Minibinder variants against a Crocinitomicaceae Mrr-like domain

The target is the restriction system protein Mrr-like N-terminal domain-containing protein from Crocinitomicaceae bacterium.

Target sequence: MDSREQLQKSLVCMSLKTFIMSVPKQEDAFYPLLDVLAHGKPMWYENMRKRAKEKHFMHLDSIDLIATHSNGQPLLLNRMGWAKINLCIAGFIRTPARDVVQITEAGLAIWKRGTCGWKDLHATAEWQQKMGSEMPK

Starting binder: MTLELTLDGLDATVTQTKPPDEDGDDEDYPYVQLNVIVKTDDEDRAIAVFDRIIKRLGPDVQAMPVEDLGDGRFRQILVPPASAVPGLEDQ

Predicted complex (target, then binder):
Amino acid sequence: MDSREQLQKSLVCMSLKTFIMSVPKQEDAFYPLLDVLAHGKPMWYENMRKRAKEKHFMHLDSIDLIATHSNGQPLLLNRMGWAKINLCIAGFIRTPARDVVQITEAGLAIWKRGTCGWKDLHATAEWQQKMGSEMPK
Amino acid sequence: MTLELTLDGLDATVTQTKPPDEDGDDEDYPYVQLNVIVKTDDEDRAIAVFDRIIKRLGPDVQAMPVEDLGDGRFRQILVPPASAVPGLEDQ
């Protein structure tokens, strides 16, 4: 058994795991989504994700091609979908019509801070009302 | 749990699910997630069914975009408040 071949297989496996783990997580998408919505006007949901990818994640195009969700969508775009849902639950984004998204006043206030993470979402009264005590952290 | 419905002459299923495993950083957050599938190749008809389900679940329902599964089915994942899910089963 060639020891070099086994090492090469191990390095490829670790590289793929590291590459997949480097795909931005849902939390990493919170601020990018708010940022592209910060103009305050309604916009199409698909355009929100496209602009967020272009402005904040363009360096990850190869990750989109490799890491796909089981539904066939790129993992990053899927995580942006869930990030939007959670930002809506927290009251930072609203959906005035099907497939249309818009930042709220609360969302603009968080956007002005320059970051947005799970702690910011969980601290809102809207989150606590809708998700209840099942989200203790 | 799966609920089977016929709405507007179309077969639909509503399944309470978890977020998919490959999005692992979300598995620690309890969601009431409904996987709604409408069997049709007509997107406008599927959307009408999804909108009727959303209306019955009430305000504060969140949704992923509608997906064309490519095999005569459309899917929309809905995230309603927890209090709305038992009401769906009673209708």

All structures and binding changes here are computed predictions, not measurements.

As a result of mutating binder lysine 18 to aspartate and glutamine 33 to glutamate, much predicted affinity is gained over the starting design. Gln33 only rests against target Trp82, whereas Glu33 also hydrogen-bonds to it and to target Asn71 and Asn78, plausibly because a carboxylate is a strong acceptor. Position 18 gains a backbone hydrogen bond to target His69. The pose shifts too, so credit cannot be divided. This variant becomes the reference.

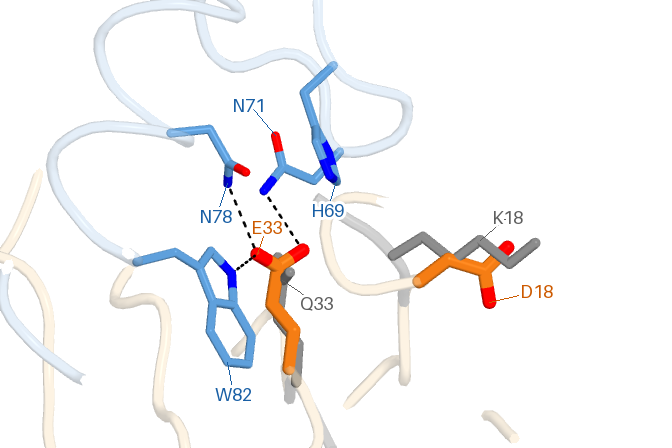
Lysine 18 to aspartate and glutamine 33 to glutamate near target His69, Asn71, Asn78 and Trp82, with old side chains gray, new ones orange and target residues blue. Only one of the repeated predictions is pictured each time, with dashes for its possible hydrogen bonds; some don't hold up in repeat predictions, and the text doesn't count them.

Introduce proline 20 to glutamate, tyrosine 31 to tryptophan and aspartate 60 to glycine, and what you get is a steep decline in predicted binding. The model cannot place this variant reliably. In the reference, Pro20 and Tyr31 lie against target Trp82 and Asp60 pairs with target Lys130, so both packing and charge pairing may suffer.

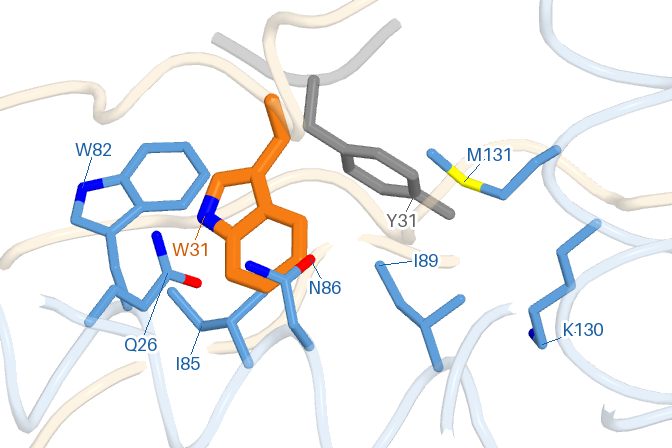
Tyrosine 31 to tryptophan, overlaid on the reference pose near target Trp82, Ile89 and Met131.

If the binder takes isoleucine 47 to glutamine, proline 65 to serine and glutamate 67 to aspartate, it is expected to bind far less strongly. No dependable pose emerges. Serine may not replace the proline ring against target Tyr45 and Glu46, and aspartate may be too short for Glu67's hydrogen bond to target Gln73.

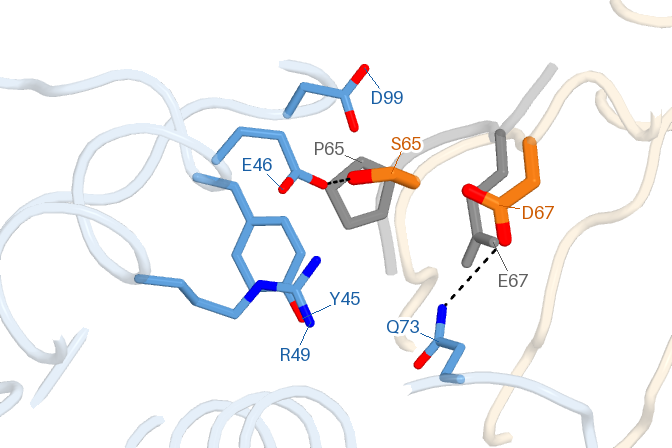
Proline 65 to serine and glutamate 67 to aspartate near target Tyr45, Glu46 and Gln73.

With phenylalanine 50 to methionine, proline 81 to tyrosine and serine 83 to glutamate, modelled association deteriorates sharply. The pose becomes uncertain. The original residues only graze target Arg98 or Glu134, so their contacts do not explain the loss.

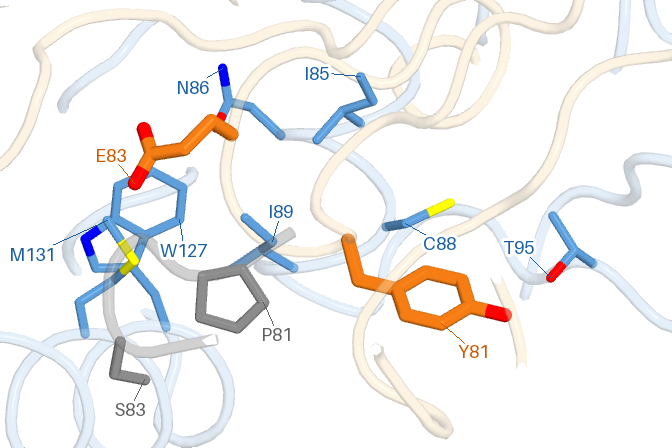
Proline 81 to tyrosine and serine 83 to glutamate, overlaid on the reference pose near target Ile89, Trp127 and Met131.

After glutamate 22 to glutamine and aspartate 23 to glutamate, predicted affinity is neither gained nor lost. Position 22 gives up its salt bridge to target Arg79, and position 23 trades a hydrogen bond to target Gln26 for contact with target Trp118. Those polar links appear replaceable. The reference stays.

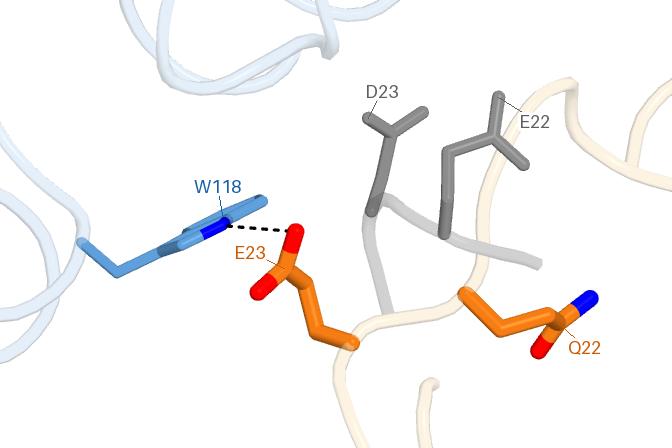
Glutamate 22 to glutamine and aspartate 23 to glutamate, with target Trp118.

Introducing aspartate 23 to asparagine, proline 30 to glutamate and glutamine 62 to leucine brings a large decline in computed binding. The binder finds no convincing placement. Glu30 would put an acid where proline meets target Met131 and Glu134, and leucine cannot make Gln62's side-chain hydrogen bonds near target Lys84 and Ile85. Either could contribute.

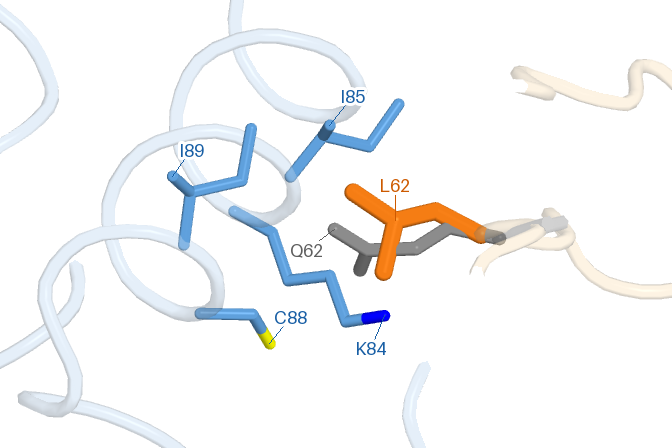
Glutamine 62 to leucine, overlaid on the reference pose near target Lys84, Ile85 and Cys88.

Given isoleucine 47 to aspartate, alanine 63 to serine and proline 81 to arginine, the binder is predicted to bind more strongly. Glancing contacts become polar ones: helix residue Asp47 forms a salt bridge with target Arg98, and loop residue Arg81 hydrogen-bonds to the backbone of target Lys130. Ser63, like the alanine, makes little contact. All three are carried into the new reference.

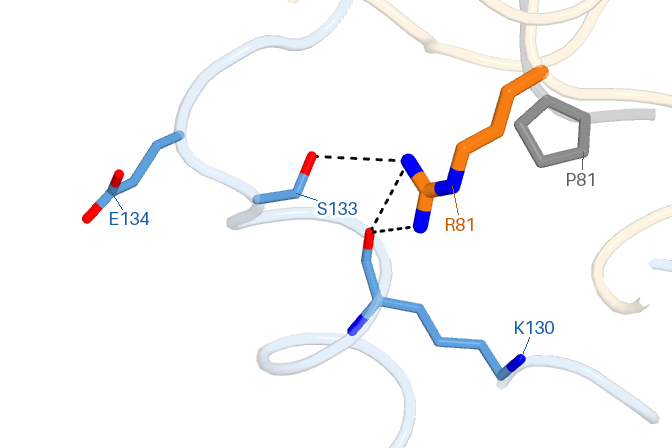
Proline 81 to arginine near target Lys130, Ser133 and Glu134.

With threonine 17 to serine and proline 65 to aspartate, modelled association seems to hold. Asp65 still touches target Tyr45 and gains a salt bridge to target Arg49, but nearby target Glu46 may offset that by repulsion. Thr17 has little contact to lose. Neither mutation is kept.

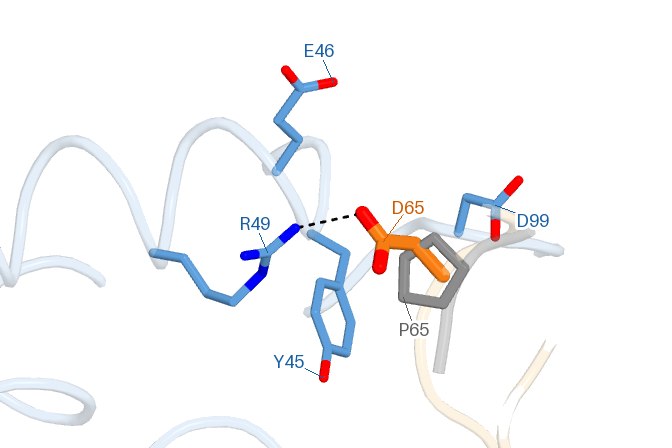
Proline 65 to aspartate among target Tyr45, Glu46, Arg49 and Asp99.

As a result of glycine 24 to phenylalanine, lysine 55 to alanine and glutamine 76 to glutamate, predicted affinity is gained. Phe24 supplies a ring against target Trp118, which glycine hardly reaches, and the previously uninvolved strand position 76 now pairs with target Arg98. Either may drive the gain, while position 55 stays off the interface. This becomes the reference.

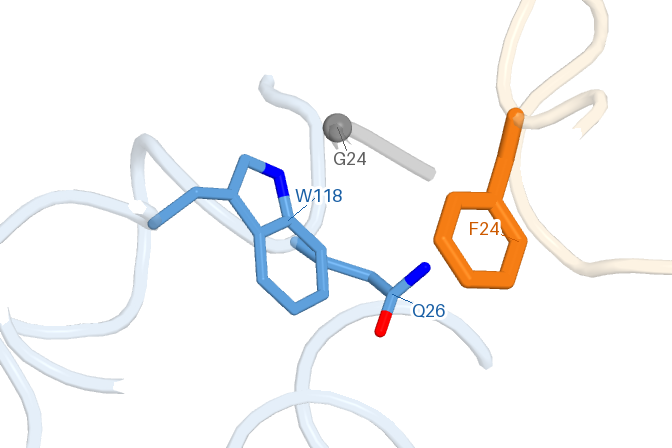
Glycine 24 to phenylalanine near target Gln26 and Trp118.

Introduce glutamate 22 to leucine, glutamate 67 to lysine and arginine 81 to glutamate, and computed binding declines. The charge reversals are the likely causes. Position 67 loses its hydrogen bond to target Gln73, and position 81 loses both the target's Lys130 backbone and the salt bridge that Arg81 by now makes with target Glu134.

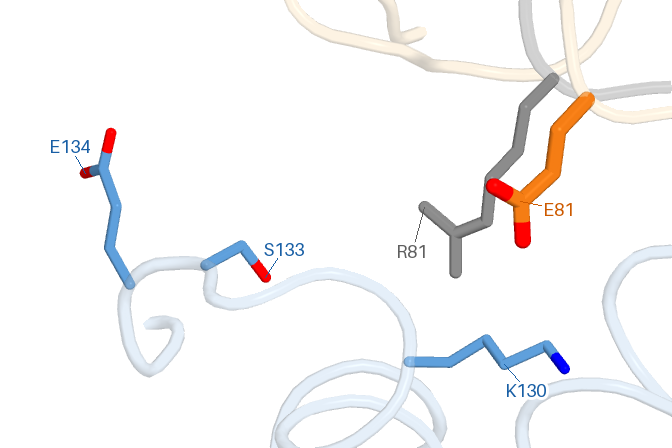
Arginine 81 to glutamate near target Lys130, Ser133 and Glu134.

If it carries glutamate 33 to isoleucine, arginine 75 to leucine and valine 79 to isoleucine, the binder is expected to bind much less strongly. Its placement is unreliable. The hydrocarbon side chains at 33 and 75 cannot reproduce the hydrogen bonds around target Asn71, and Ile79 may crowd target Trp82 and Ile85.

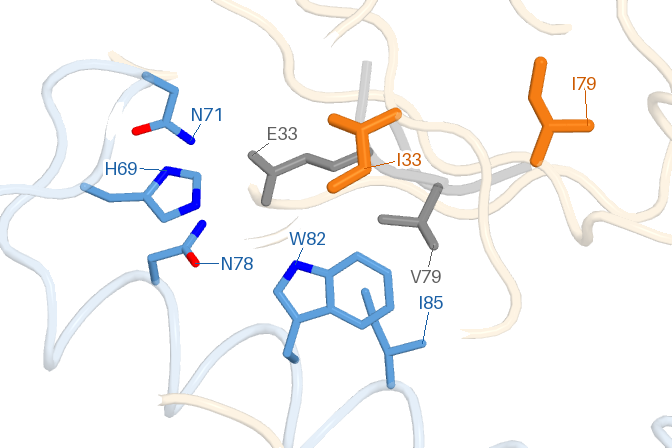
Glutamate 33 to isoleucine and valine 79 to isoleucine, overlaid on the reference pose near target Asn71, Asn78, Trp82 and Ile85.

With aspartate 21 to methionine, aspartate 28 to glutamate and asparagine 35 to tyrosine, predicted association deteriorates greatly. No trustworthy complex forms. Methionine cannot replace Asp21's salt bridge to target Arg79 or its hydrogen bond to target Gln26, and tyrosine may be too bulky where Asn35 meets target Asn71.

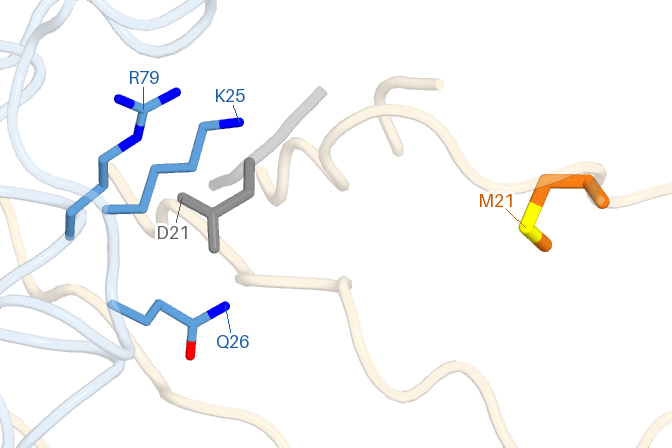
Aspartate 21 to methionine, overlaid on the reference pose near target Lys25, Gln26 and Arg79.

Following glutamate 22 to arginine, glutamate 76 to aspartate and arginine 81 to lysine, much predicted affinity is lost. The pose shifts, and none of the new residues holds a stable contact. Asp76 and Lys81 keep their charges yet lose target Arg98 and Glu134 respectively, suggesting that reach and geometry matter. Arg22 may also be repelled by target Arg79.

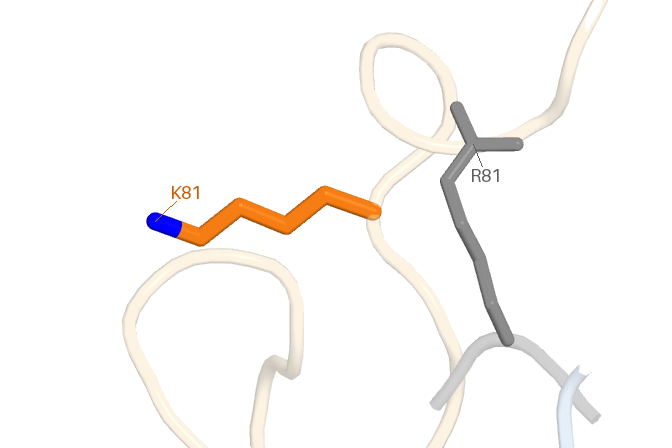
Arginine 81 to lysine, with no target residue close enough to be drawn.

Introduce phenylalanine 24 to isoleucine, aspartate 47 to glutamate and valine 79 to threonine, and what you get is no real shift in computed binding. Ile24 still meets target Trp118, so a ring seems optional, and Thr79, shaped like valine, keeps target Trp82 and Ile85. Asp47 has already lost its salt bridge in the reference, and Glu47 merely brushes target Arg98. The reference stays.

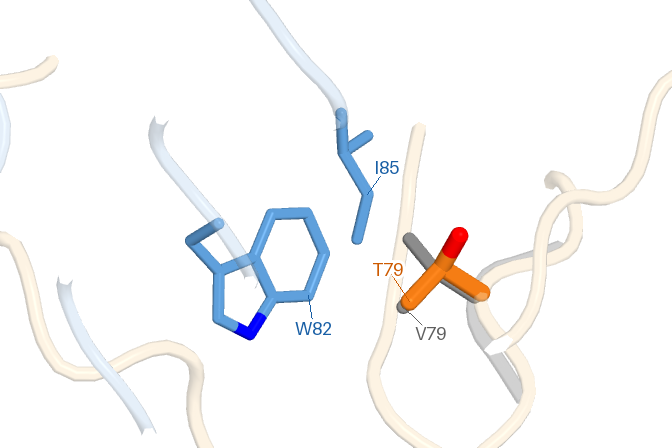
Valine 79 to threonine beside target Trp82 and Ile85.

Given tyrosine 29 to valine, valine 79 to alanine and arginine 81 to glutamate, the binder is predicted to bind far less strongly. Tyr29 nestles among target Trp82, Trp127 and Met131 and hydrogen-bonds to target Asn86, and valine keeps none of this. Ala79 no longer reaches target Ile85, and Glu81 again forfeits the salt bridge, so the damage is probably shared.

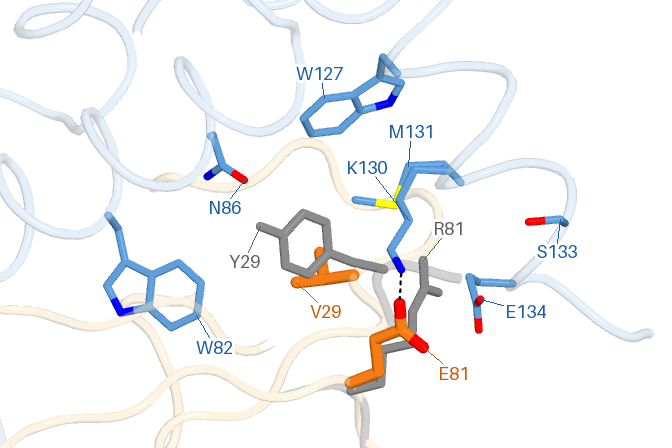
Tyrosine 29 to valine and arginine 81 to glutamate near target Trp82, Asn86, Trp127, Met131 and Glu134.

With proline 20 to alanine, tyrosine 31 to methionine and methionine 64 to tyrosine, modelled association deteriorates severely. Ala20 loses proline's packing against target Gln26, Arg79 and Trp82, and Met31 loses target Trp82 and Ile89. Tyr64 adds hydrogen bonds to target Asn78 but also leaves Trp82, so uncovering that tryptophan may outweigh the new bonds.

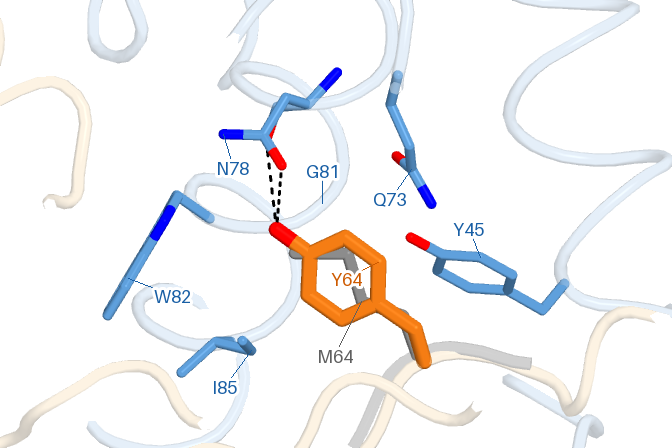
Methionine 64 to tyrosine near target Gln73, Asn78, Gly81, Trp82 and Ile85.

As a result of phenylalanine 24 to tyrosine, glutamate 33 to serine and aspartate 60 to glutamine, predicted affinity falls a long way. The model settles on no clear pose. Serine is probably too short to span target Asn71, Asn78 and Trp82, and neutral Gln60 cannot form the salt bridge to target Lys130.

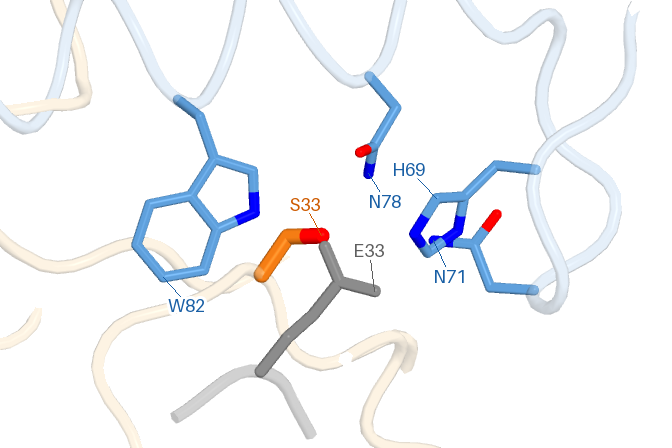
Glutamate 33 to serine, overlaid on the reference pose near target Asn71, Asn78 and Trp82.

Introducing phenylalanine 24 to valine, aspartate 47 to glutamine and methionine 64 to tyrosine gives a decline in computed binding. Valine, smaller than the tolerated isoleucine, loses target Trp118. Tyr64 again trades packing on target Trp82 for target Gln73 and Ile85, and a hydrogen bond to the Trp82 backbone apparently does not compensate.

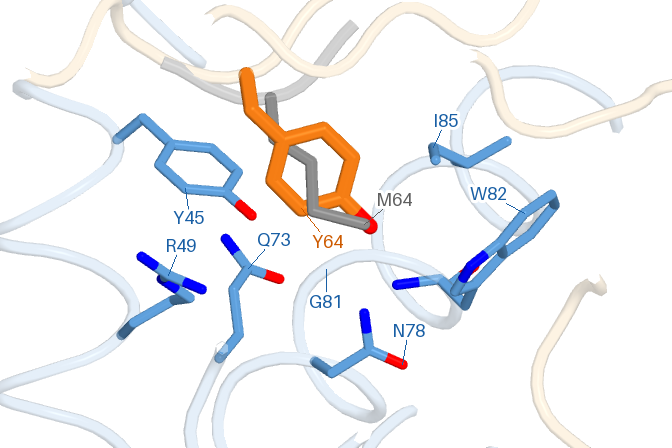
Methionine 64 to tyrosine near target Gln73, Gly81, Trp82 and Ile85.

If the binder takes glutamate 33 to aspartate and methionine 64 to leucine, it is expected to bind much less strongly. Asp33 keeps the charge and still touches target Trp82, but loses its hydrogen bonds, presumably for lack of length. Leu64 leaves Trp82 for target Tyr45 and Ile85, so it may share the blame.

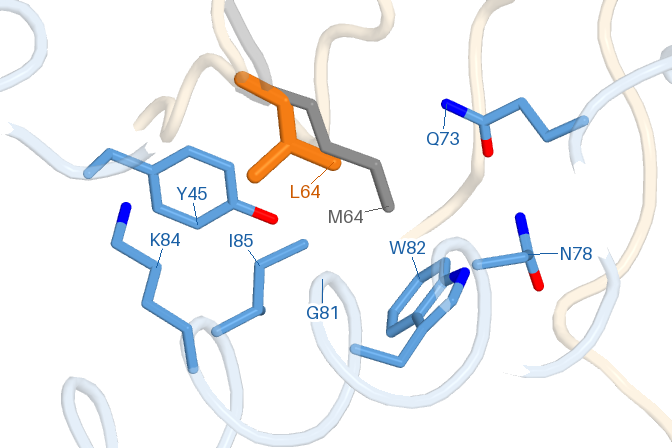
Methionine 64 to leucine near target Tyr45, Gly81, Trp82 and Ile85.

The best design overall is the standing reference, predicted to bind far better than the start, with a confidently modelled interface. It carries Asp18, Phe24, Glu33, Asp47, Ala55, Ser63, Glu76 and Arg81.

Final binder: MTLELTLDGLDATVTQTDPPDEDFDDEDYPYVELNVIVKTDDEDRADAVFDRIIARLGPDVQSMPVEDLGDGRFREILVPRASAVPGLEDQ

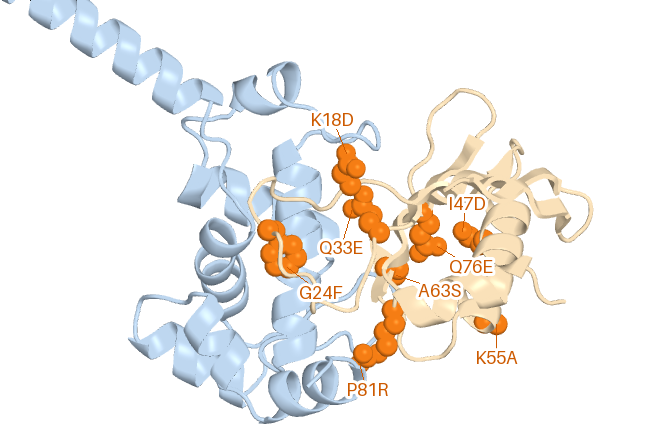
The final complex, with the target pale blue, the binder pale orange and side chains that differ from the start as orange spheres.

The predictions favor a binder that surrounds target Trp82, though no mutation is tested alone. That means proline at binder position 20, tyrosines at 29 and 31, methionine at 64 and a valine-sized residue at 79. Glutamate at 33 links that tryptophan to target Asn71 and Asn78, and every variant replacing it with isoleucine, serine or aspartate fares far worse.

Around this core, the predictions favor a sizeable hydrophobic residue at 24 for target Trp118, and complementary charges: Asp21 for target Arg79, Asp60 for target Lys130, Glu76 for target Arg98 and Arg81 for target Glu134. Binder positions 23 and 47 appear more forgiving. The changes to avoid are shortening the long polar side chains at 33 and 76, neutralizing or reversing these paired charges, and trading packing on Trp82 for contacts elsewhere.